Side-chain changes in a nanobody against a reductase domain

The target is a reductase C-terminal domain-containing protein from Parvibaculum sp.

Target sequence: MPWFWSDQYDLKLQIVGLSAGYDEVVVRGDPENERSFAVFYLKDGVMIASDAVNRAPEHMMSRRLIAAKAKIPAAKLADESINMKDMAE

Starting nanobody, numbered sequentially like the target: QVQLQESGGGLVQAGGSLRLSCAASGTTRIPFAMGWYRQAPGKEREFVATIKLFGSTEYADSVKGRFTISRDNAKNTVYLQMNSLKPEDTAVYYCAVQDLKGVVRRGEYDYWGQGTQVTVSS

This is the structural model for those sequences.
Amino acid sequence: MPWFWSDQYDLKLQIVGLSAGYDEVVVRGDPENERSFAVFYLKDGVMIASDAVNRAPEHMMSRRLIAAKAKIPAAKLADESINMKDMAE
Amino acid sequence: QVQLQESGGGLVQAGGSLRLSCAASGTTRIPFAMGWYRQAPGKEREFVATIKLFGSTEYADSVKGRFTISRDNAKNTVYLQMNSLKPEDTAVYYCAVQDLKGVVRRGEYDYWGQGTQVTVSS
Repeated sequence: MPWFWSDQYDLKLQIVGLSAGYDEVVVRGDPENERSFAVFYLKDGVMIASDAVNRAPEHMMSRRLIAAKAKIPAAKLADESINMKDMAE
Repeated sequence: QVQLQESGGGLVQAGGSLRLSCAASGTTRIPFAMGWYRQAPGKEREFVATIKLFGSTEYADSVKGRFTISRDNAKNTVYLQMNSLKPEDTAVYYCAVQDLKGVVRRGEYDYWGQGTQVTVSS
């Protein structure tokens, strides 16, 4: 059984958008070792949905990026050295 | 290492129902996408249904309203409830799993099962 299912009382899941039609998925964080990560769904480089686990900044920025139909390179989204506030640049 | 074990296939009359199961064992990563594909004799393997880690689903148009995919994350198991079966649903059904990692493309599954035969007689 994966570790994060056994600790679900610590798991704050925030979901935005509809993932249907995605062509790429980007993971930000280390889900095998941490109870904190985000999954971004892209279509033609445009973010259309996200699933955030204990990642409120990722969730809040994803709401803005999805509404703006922002194009962001997958590698940038995955790079935790880049602050989420800078994703619109 | 990762092993996918399908079960629940068989022979059923048109209009009947079957429930397929696929358990993933030996995993070292969290399954992101779990899905079902099927292949009829002489045809290409085709998409049936997929379910992502937090429950979002997609279905082929040919099965919408008749098939329901679900998953049990605690057991790393995916299910396909097949209702109102038709002879054209006859195929070998394959379970597929895509790991949660990095950047991956939709439909690029890491592991495939051996398949389970579904035969729908008229």

All structures and binding effects here are computed predictions, not measurements.

We begin with Leu100→Ile in the binder's CDR3, where leucine rests against target Val27, Pro31 and Phe37. Compared with the starting design, our reference, it would seem that the mutation leaves predicted affinity far lower. Isoleucine touches the same residues, but binder Ile30 loses target Pro31, and binder Arg105 loses its salt bridge to target Glu24. Branching closer to the backbone may disturb how the loops settle.

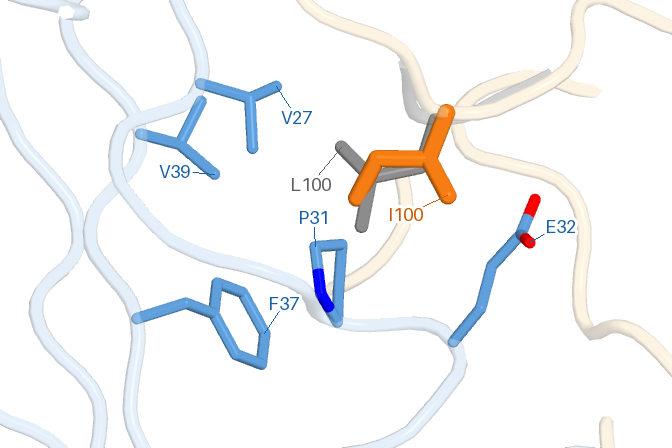
Leu100→Ile near target Val27, Pro31 and Phe37, with the old side chain gray, the new one orange and target residues blue. Here and below, any dashes link polar atoms that lie close in one sampled model; only those that persist from model to model count as bonds in the text.

The next mutant pairs Gln98→Tyr with Arg106→Leu in CDR3. Gln98 has no lasting contact, while Arg106 lies against target Tyr22 and Asp23 and forms a backbone hydrogen bond with the latter. Carrying both, the nanobody is predicted to bind far more weakly than the reference. It cannot be placed reliably on the target. Losing a positive charge beside Asp23 could matter, but the mutations cannot be separated.

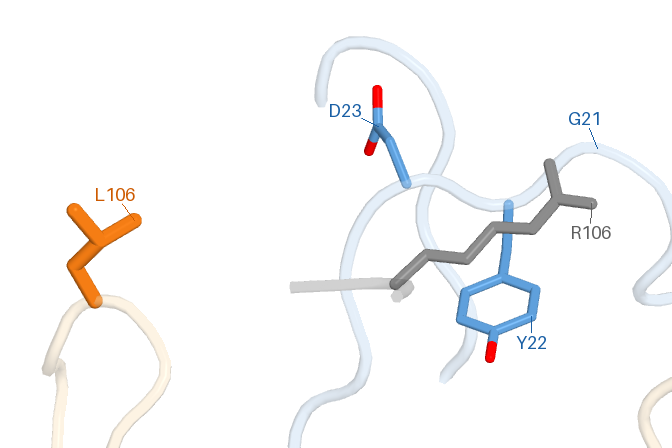
Arg106→Leu, laid onto the earlier pose, near target Gly21, Tyr22 and Asp23.

Arg105→Gln replaces the CDR3 residue that forms the salt bridge with target Glu24. Judged against the reference, its predicted binding is worse. Glutamine touches target Val25 and makes a backbone hydrogen bond to it, but a neutral amide probably cannot replace the attraction between opposite charges.

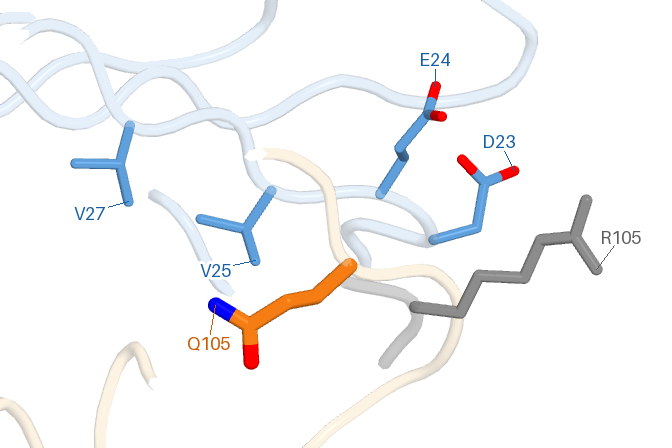
Arg105→Gln near target Asp23, Glu24 and Val25.

In CDR1, Ile30→Pro changes a residue that contacts target Phe4 and Pro31. This appears to leave modelled affinity far lower. Proline keeps no stable contact, and the binder's Arg105 salt bridge disappears too. Its ring restricts the backbone and has less reach than isoleucine, either of which could loosen the fit.

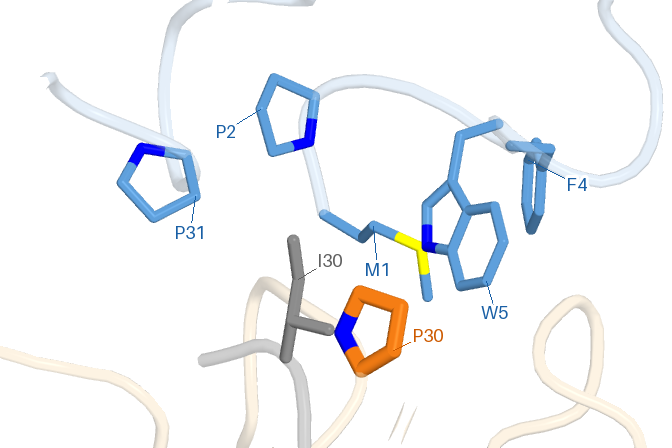
Ile30→Pro near target Phe4, Trp5 and Pro31.

Now consider Leu53→Val in CDR2 with Leu100→Val in CDR3. Leu53 leans on target Trp5, and Leu100 on target Val27, Pro31 and Phe37. With both, the nanobody is expected to be a much weaker binder. No dependable binding arrangement emerges. Shortening both leucines may leave hydrophobic surface uncovered, though either change could be responsible.

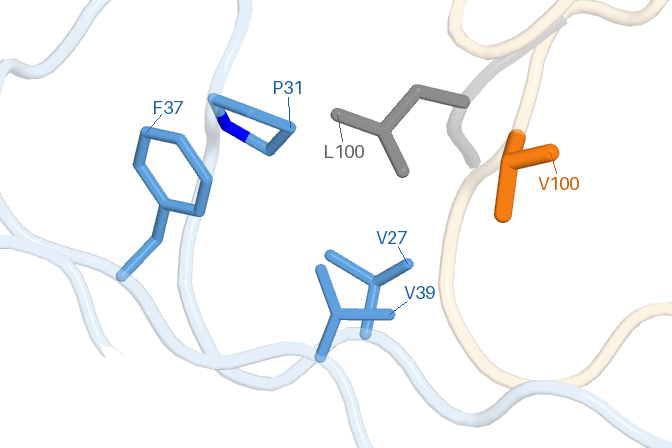
Leu100→Val near target Val27, Pro31 and Phe37.

Leu53→Trp puts a large aromatic ring in place of the leucine beside target Trp5. Set against the reference, this mutant is predicted to bind far worse. Tryptophan contacts target Phe37 and Val39 instead, while binder Lys52 gains target Tyr41 and binder Ile30 loses target Pro31. The ring is probably too bulky for leucine's place and rearranges its neighbors.

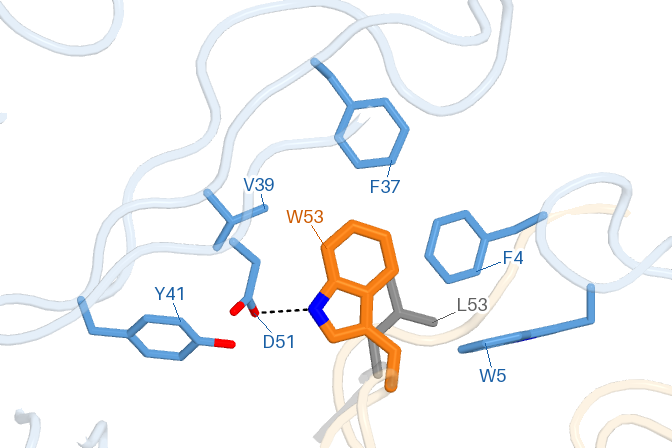
Leu53→Trp near target Trp5, Phe37 and Val39.

Arg105→Lys changes the salt-bridge partner of target Glu24 to another basic residue. It would seem to leave predicted affinity about where it was, and the reference keeps arginine. Lysine only brushes target Asp23 and Glu24. Taken with the glutamine mutant, this suggests that positive charge near these acids matters more than a particular salt bridge.

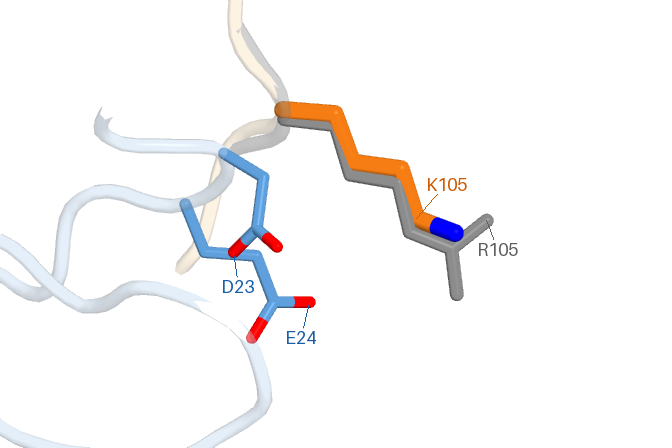
Arg105→Lys near target Asp23 and Glu24.

Leu100→Tyr returns to the binder position facing target Val27, Pro31 and Phe37. Carrying tyrosine, the nanobody is predicted to be a far weaker binder. Its position on the target becomes uncertain. Since isoleucine also fares badly, the site seems to select for leucine's shape as well as its hydrophobicity.

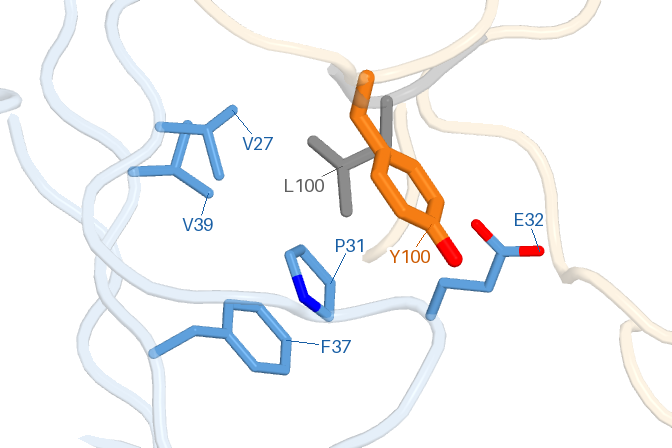
Leu100→Tyr near target Val27, Pro31 and Phe37.

Thr28→Asp alters a CDR1 residue that just grazes target Glu32. Compared with the reference, its computed binding is worse. Aspartate makes no persistent contact, so contacts explain little here. Repulsion from the negatively charged Glu32 is one possibility.

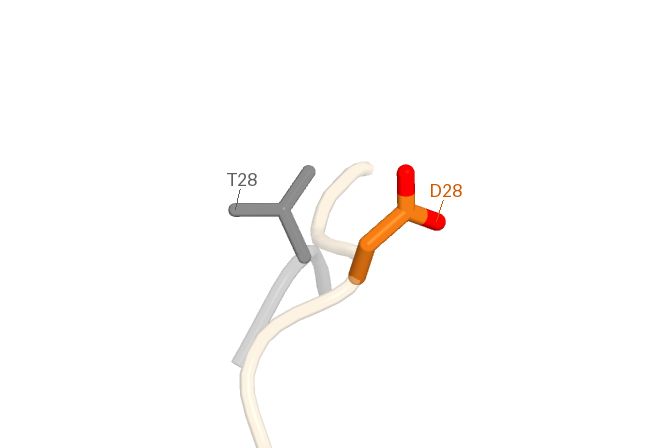
Thr28→Asp, with no target residue close enough to be drawn.

Val104→Leu and Arg106→Lys come together in CDR3, along a target strand. Val104 makes a backbone hydrogen bond with target Val25; Arg106 makes one with target Asp23 and touches Tyr22. The pair appears to raise predicted affinity, and this mutant becomes the reference. The backbone bonds remain, lysine keeps arginine's contacts, leucine adds side-chain contact with Val25, and binder Val103 now meets target Glu24. Extra hydrophobic packing is a plausible reason, although neither mutation is tested alone.

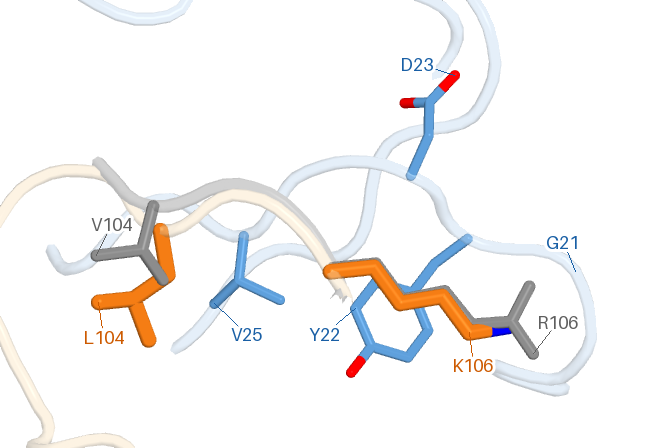
Val104→Leu and Arg106→Lys near target Tyr22, Asp23 and Val25.

Val103→Tyr enlarges that neighboring CDR3 residue, which now rests on target Glu24. With tyrosine, the nanobody is expected to bind more strongly, and it becomes the reference. Tyrosine hydrogen-bonds to Glu24 and lies against both it and the target's helical Ala74, while binder Phe54 gains contact with target Phe4. The ring probably helps by spanning strand and helix, where alanine's small side chain leaves room.

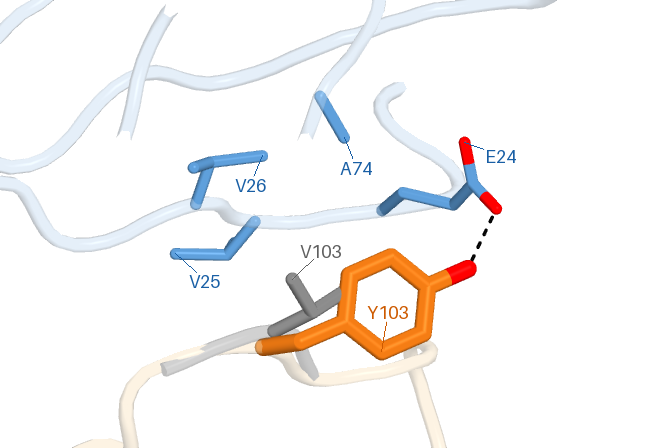
Val103→Tyr near target Glu24, Val26 and Ala74.

Phe32→Tyr adds a hydroxyl to the CDR1 ring that sits against target Val25 and Tyr41. Judged against the reference, its predicted binding is far worse. Tyrosine moves to target Val39 and Asp51, hydrogen-bonding to the latter, and the nanobody shifts. Binder Lys52 trades target Tyr22 for Ser19 and Tyr41, and binder Phe54 loses target Asp51. Satisfying the hydroxyl seems to cost the original nonpolar fit.

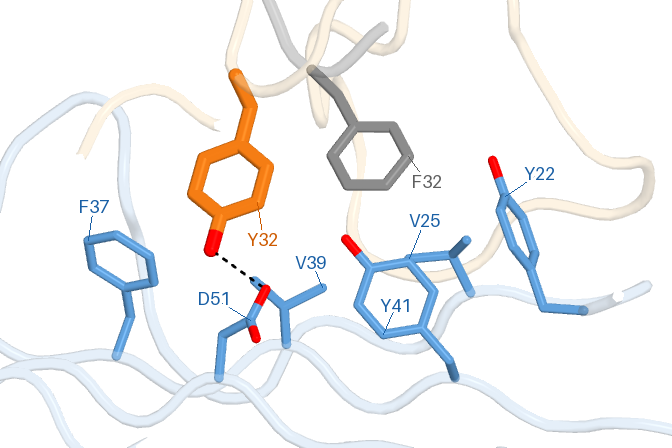
Phe32→Tyr near target Val25, Val39, Tyr41 and Asp51.

Arg105→Tyr replaces a CDR3 arginine that, in the current reference, only skims target Asp23 and Glu24. It would seem to leave modelled affinity far lower. The nanobody adopts a different pose, with tyrosine against target Leu11. As with glutamine, the positive charge is gone, and the added bulk may further disfavor the original placement.

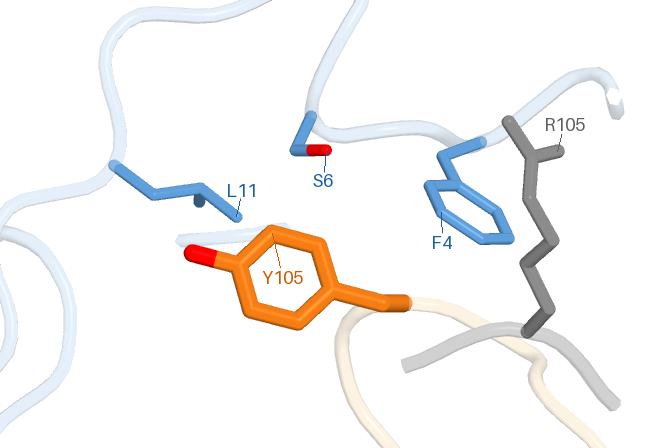
Arg105→Tyr, with the old binder laid onto the new pose, near target Phe4, Ser6 and Leu11.

Leu53→Tyr and Phe54→Pro change adjacent CDR2 residues. Leu53 touches target Phe4 and Trp5, and Phe54 nestles among target Phe4, Leu13, Asp51 and Val53. Carrying both, the nanobody is predicted to bind far more weakly. No reliable pose is found. Crowding at 53, loss of the ring at 54 or a constrained backbone could each contribute.

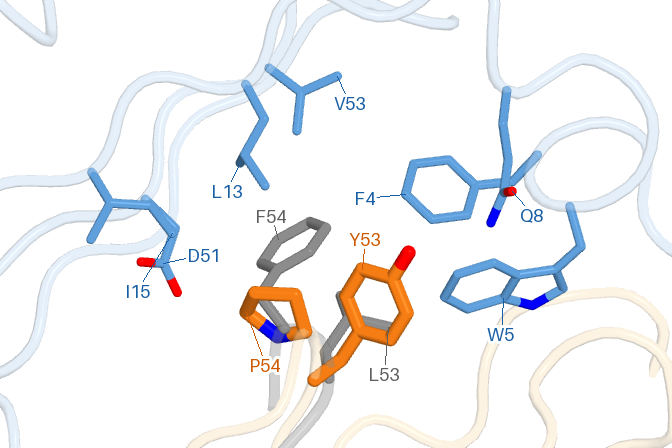
Leu53→Tyr and Phe54→Pro, laid onto the earlier pose, near target Phe4, Trp5, Leu13 and Val53.

Gly102→Arg adds a side chain where CDR3 makes a backbone hydrogen bond with target Val27. Its computed binding is better than that of the reference, which it replaces. Arginine keeps the bond and reaches target Ala78. Binder Tyr103 leaves target Glu24 and gains Val26, Ala75 and Ala78, while binder Ile30 loses target Phe4. Broader coverage of the helix probably explains the gain, as arginine forms no salt bridge.

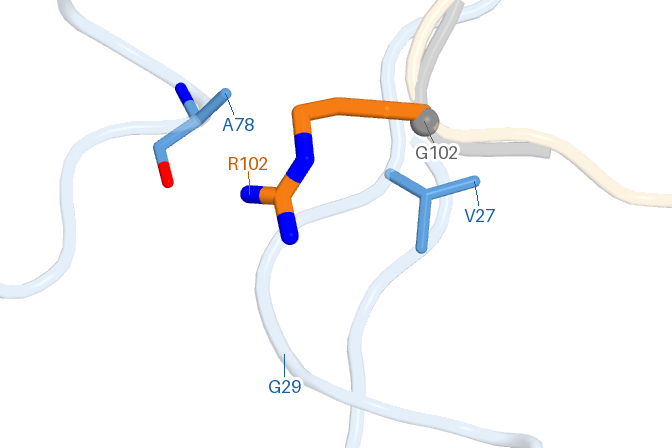
Gly102→Arg near target Val27, Gly29 and Ala78.

Phe32→Asn in CDR1 and Leu104→Thr in CDR3 both replace residues touching target Val25. Phe32 also meets target Tyr41, and Leu104 bonds to Val25's backbone. Together they appear to leave predicted affinity far lower. Asparagine hydrogen-bonds to Tyr41 and threonine keeps the backbone bond, but neither covers Val25. The binder also gains contacts with target Trp3, while losing the Arg105 salt bridge and the contact of its framework Asn73 with target Trp5. Smaller polar groups probably suit this hydrophobic patch poorly, though their separate effects are unknown.

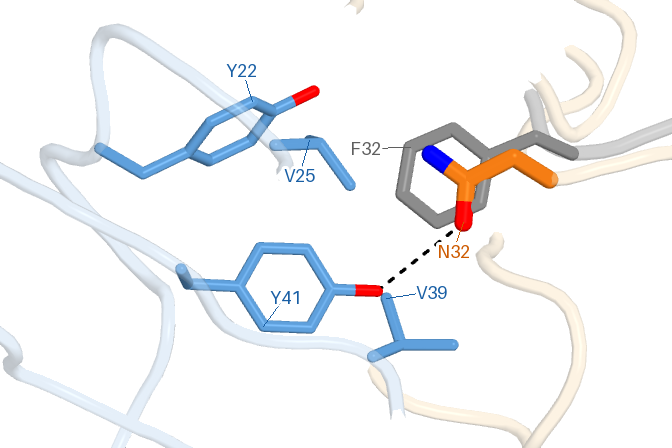
Phe32→Asn near target Tyr22, Val25 and Tyr41.

Ser56→Gly removes a CDR2 side chain that now only lightly touches target Ser19. With glycine, the nanobody is expected to bind about as well as the reference, which keeps serine. The faint contact persists, and binder Glu58 gains target Ala20. The serine hydroxyl apparently contributes little.

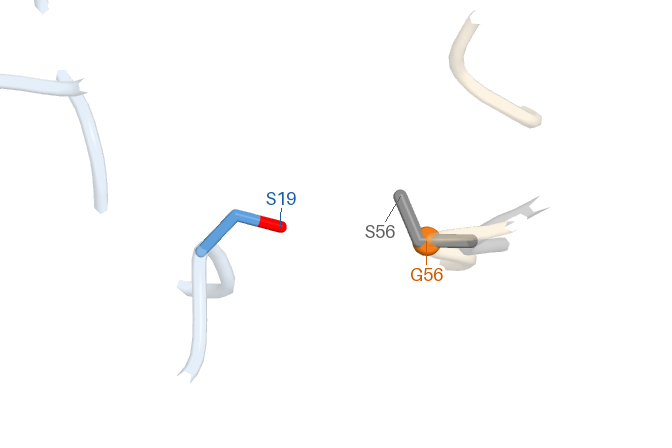
Ser56→Gly near target Ser19.

Phe54→Tyr in CDR2 is paired with Leu104→Val in CDR3. Phe54 contacts target Phe4, Leu13, Asp51 and Val53, while Leu104 covers target Val25 and bonds to its backbone. Set against the reference, predicted binding is far worse. The mutant finds no convincing position on the target. Valine is accommodated at 104 in the starting design, so suspicion falls on the hydroxyl at 54, but this pair cannot establish that.

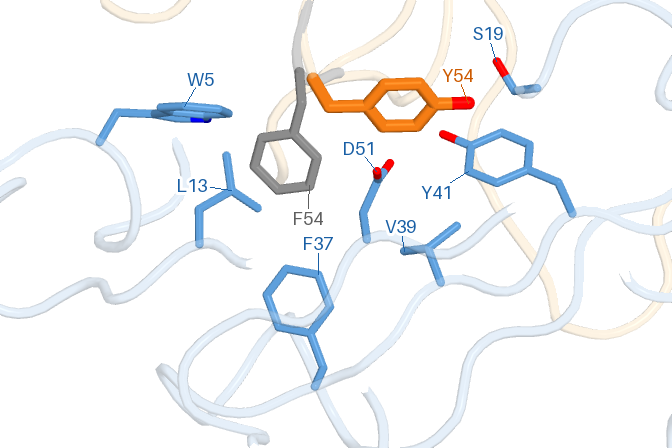
Phe54→Tyr, laid onto the earlier pose, near target Leu13, Phe37 and Asp51.

The best design overall carries Gly102→Arg, Val103→Tyr, Val104→Leu and Arg106→Lys, all in CDR3. It is predicted to bind far better than the starting nanobody, with a confidently modelled interface.

Final sequence: QVQLQESGGGLVQAGGSLRLSCAASGTTRIPFAMGWYRQAPGKEREFVATIKLFGSTEYADSVKGRFTISRDNAKNTVYLQMNSLKPEDTAVYYCAVQDLKRYLRKGEYDYWGQGTQVTVSS

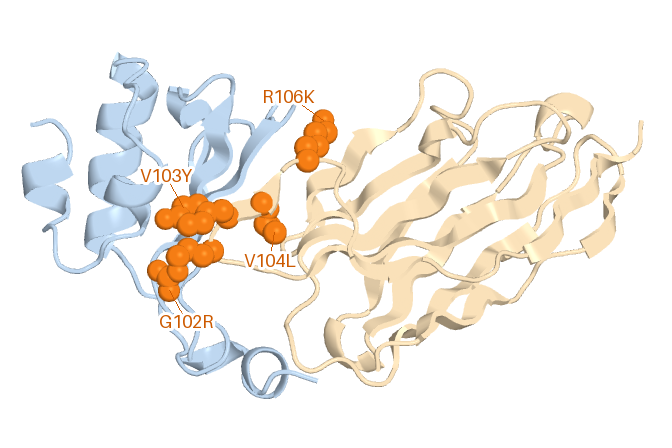
The whole final complex, with the target pale blue, the binder pale orange and side chains that differ from the start as orange spheres.

For this target, the predictions favor a CDR3 that runs along the exposed strand, with binder residues 102, 104 and 106 making backbone hydrogen bonds to target Val27, Val25 and Asp23. There is room to grow toward the helix bearing target Ala74, Ala75 and Ala78, which arginine at 102 and tyrosine at 103 cover. Leucine at 104 and lysine at 106 are favored as a pair. Position 105 prefers a positive charge near target Glu24, from arginine or lysine.

The hydrophobic contacts appear less adaptable. The predictions favor keeping binder Ile30 against target Pro31, Phe32 against Val25 and Tyr41, Leu53 against Trp5, and Leu100 against Val27 and Pro31. They also favor keeping binder Phe54 among target Phe4, Leu13 and Val53, though it is only ever changed alongside another residue. They disfavor aspartate at 28, proline at 30, a hydroxyl on the ring at 32, tryptophan at 53, isoleucine or tyrosine at 100, and uncharged residues at 105. Even a new hydrogen bond can come with weaker predicted binding when it displaces this packing.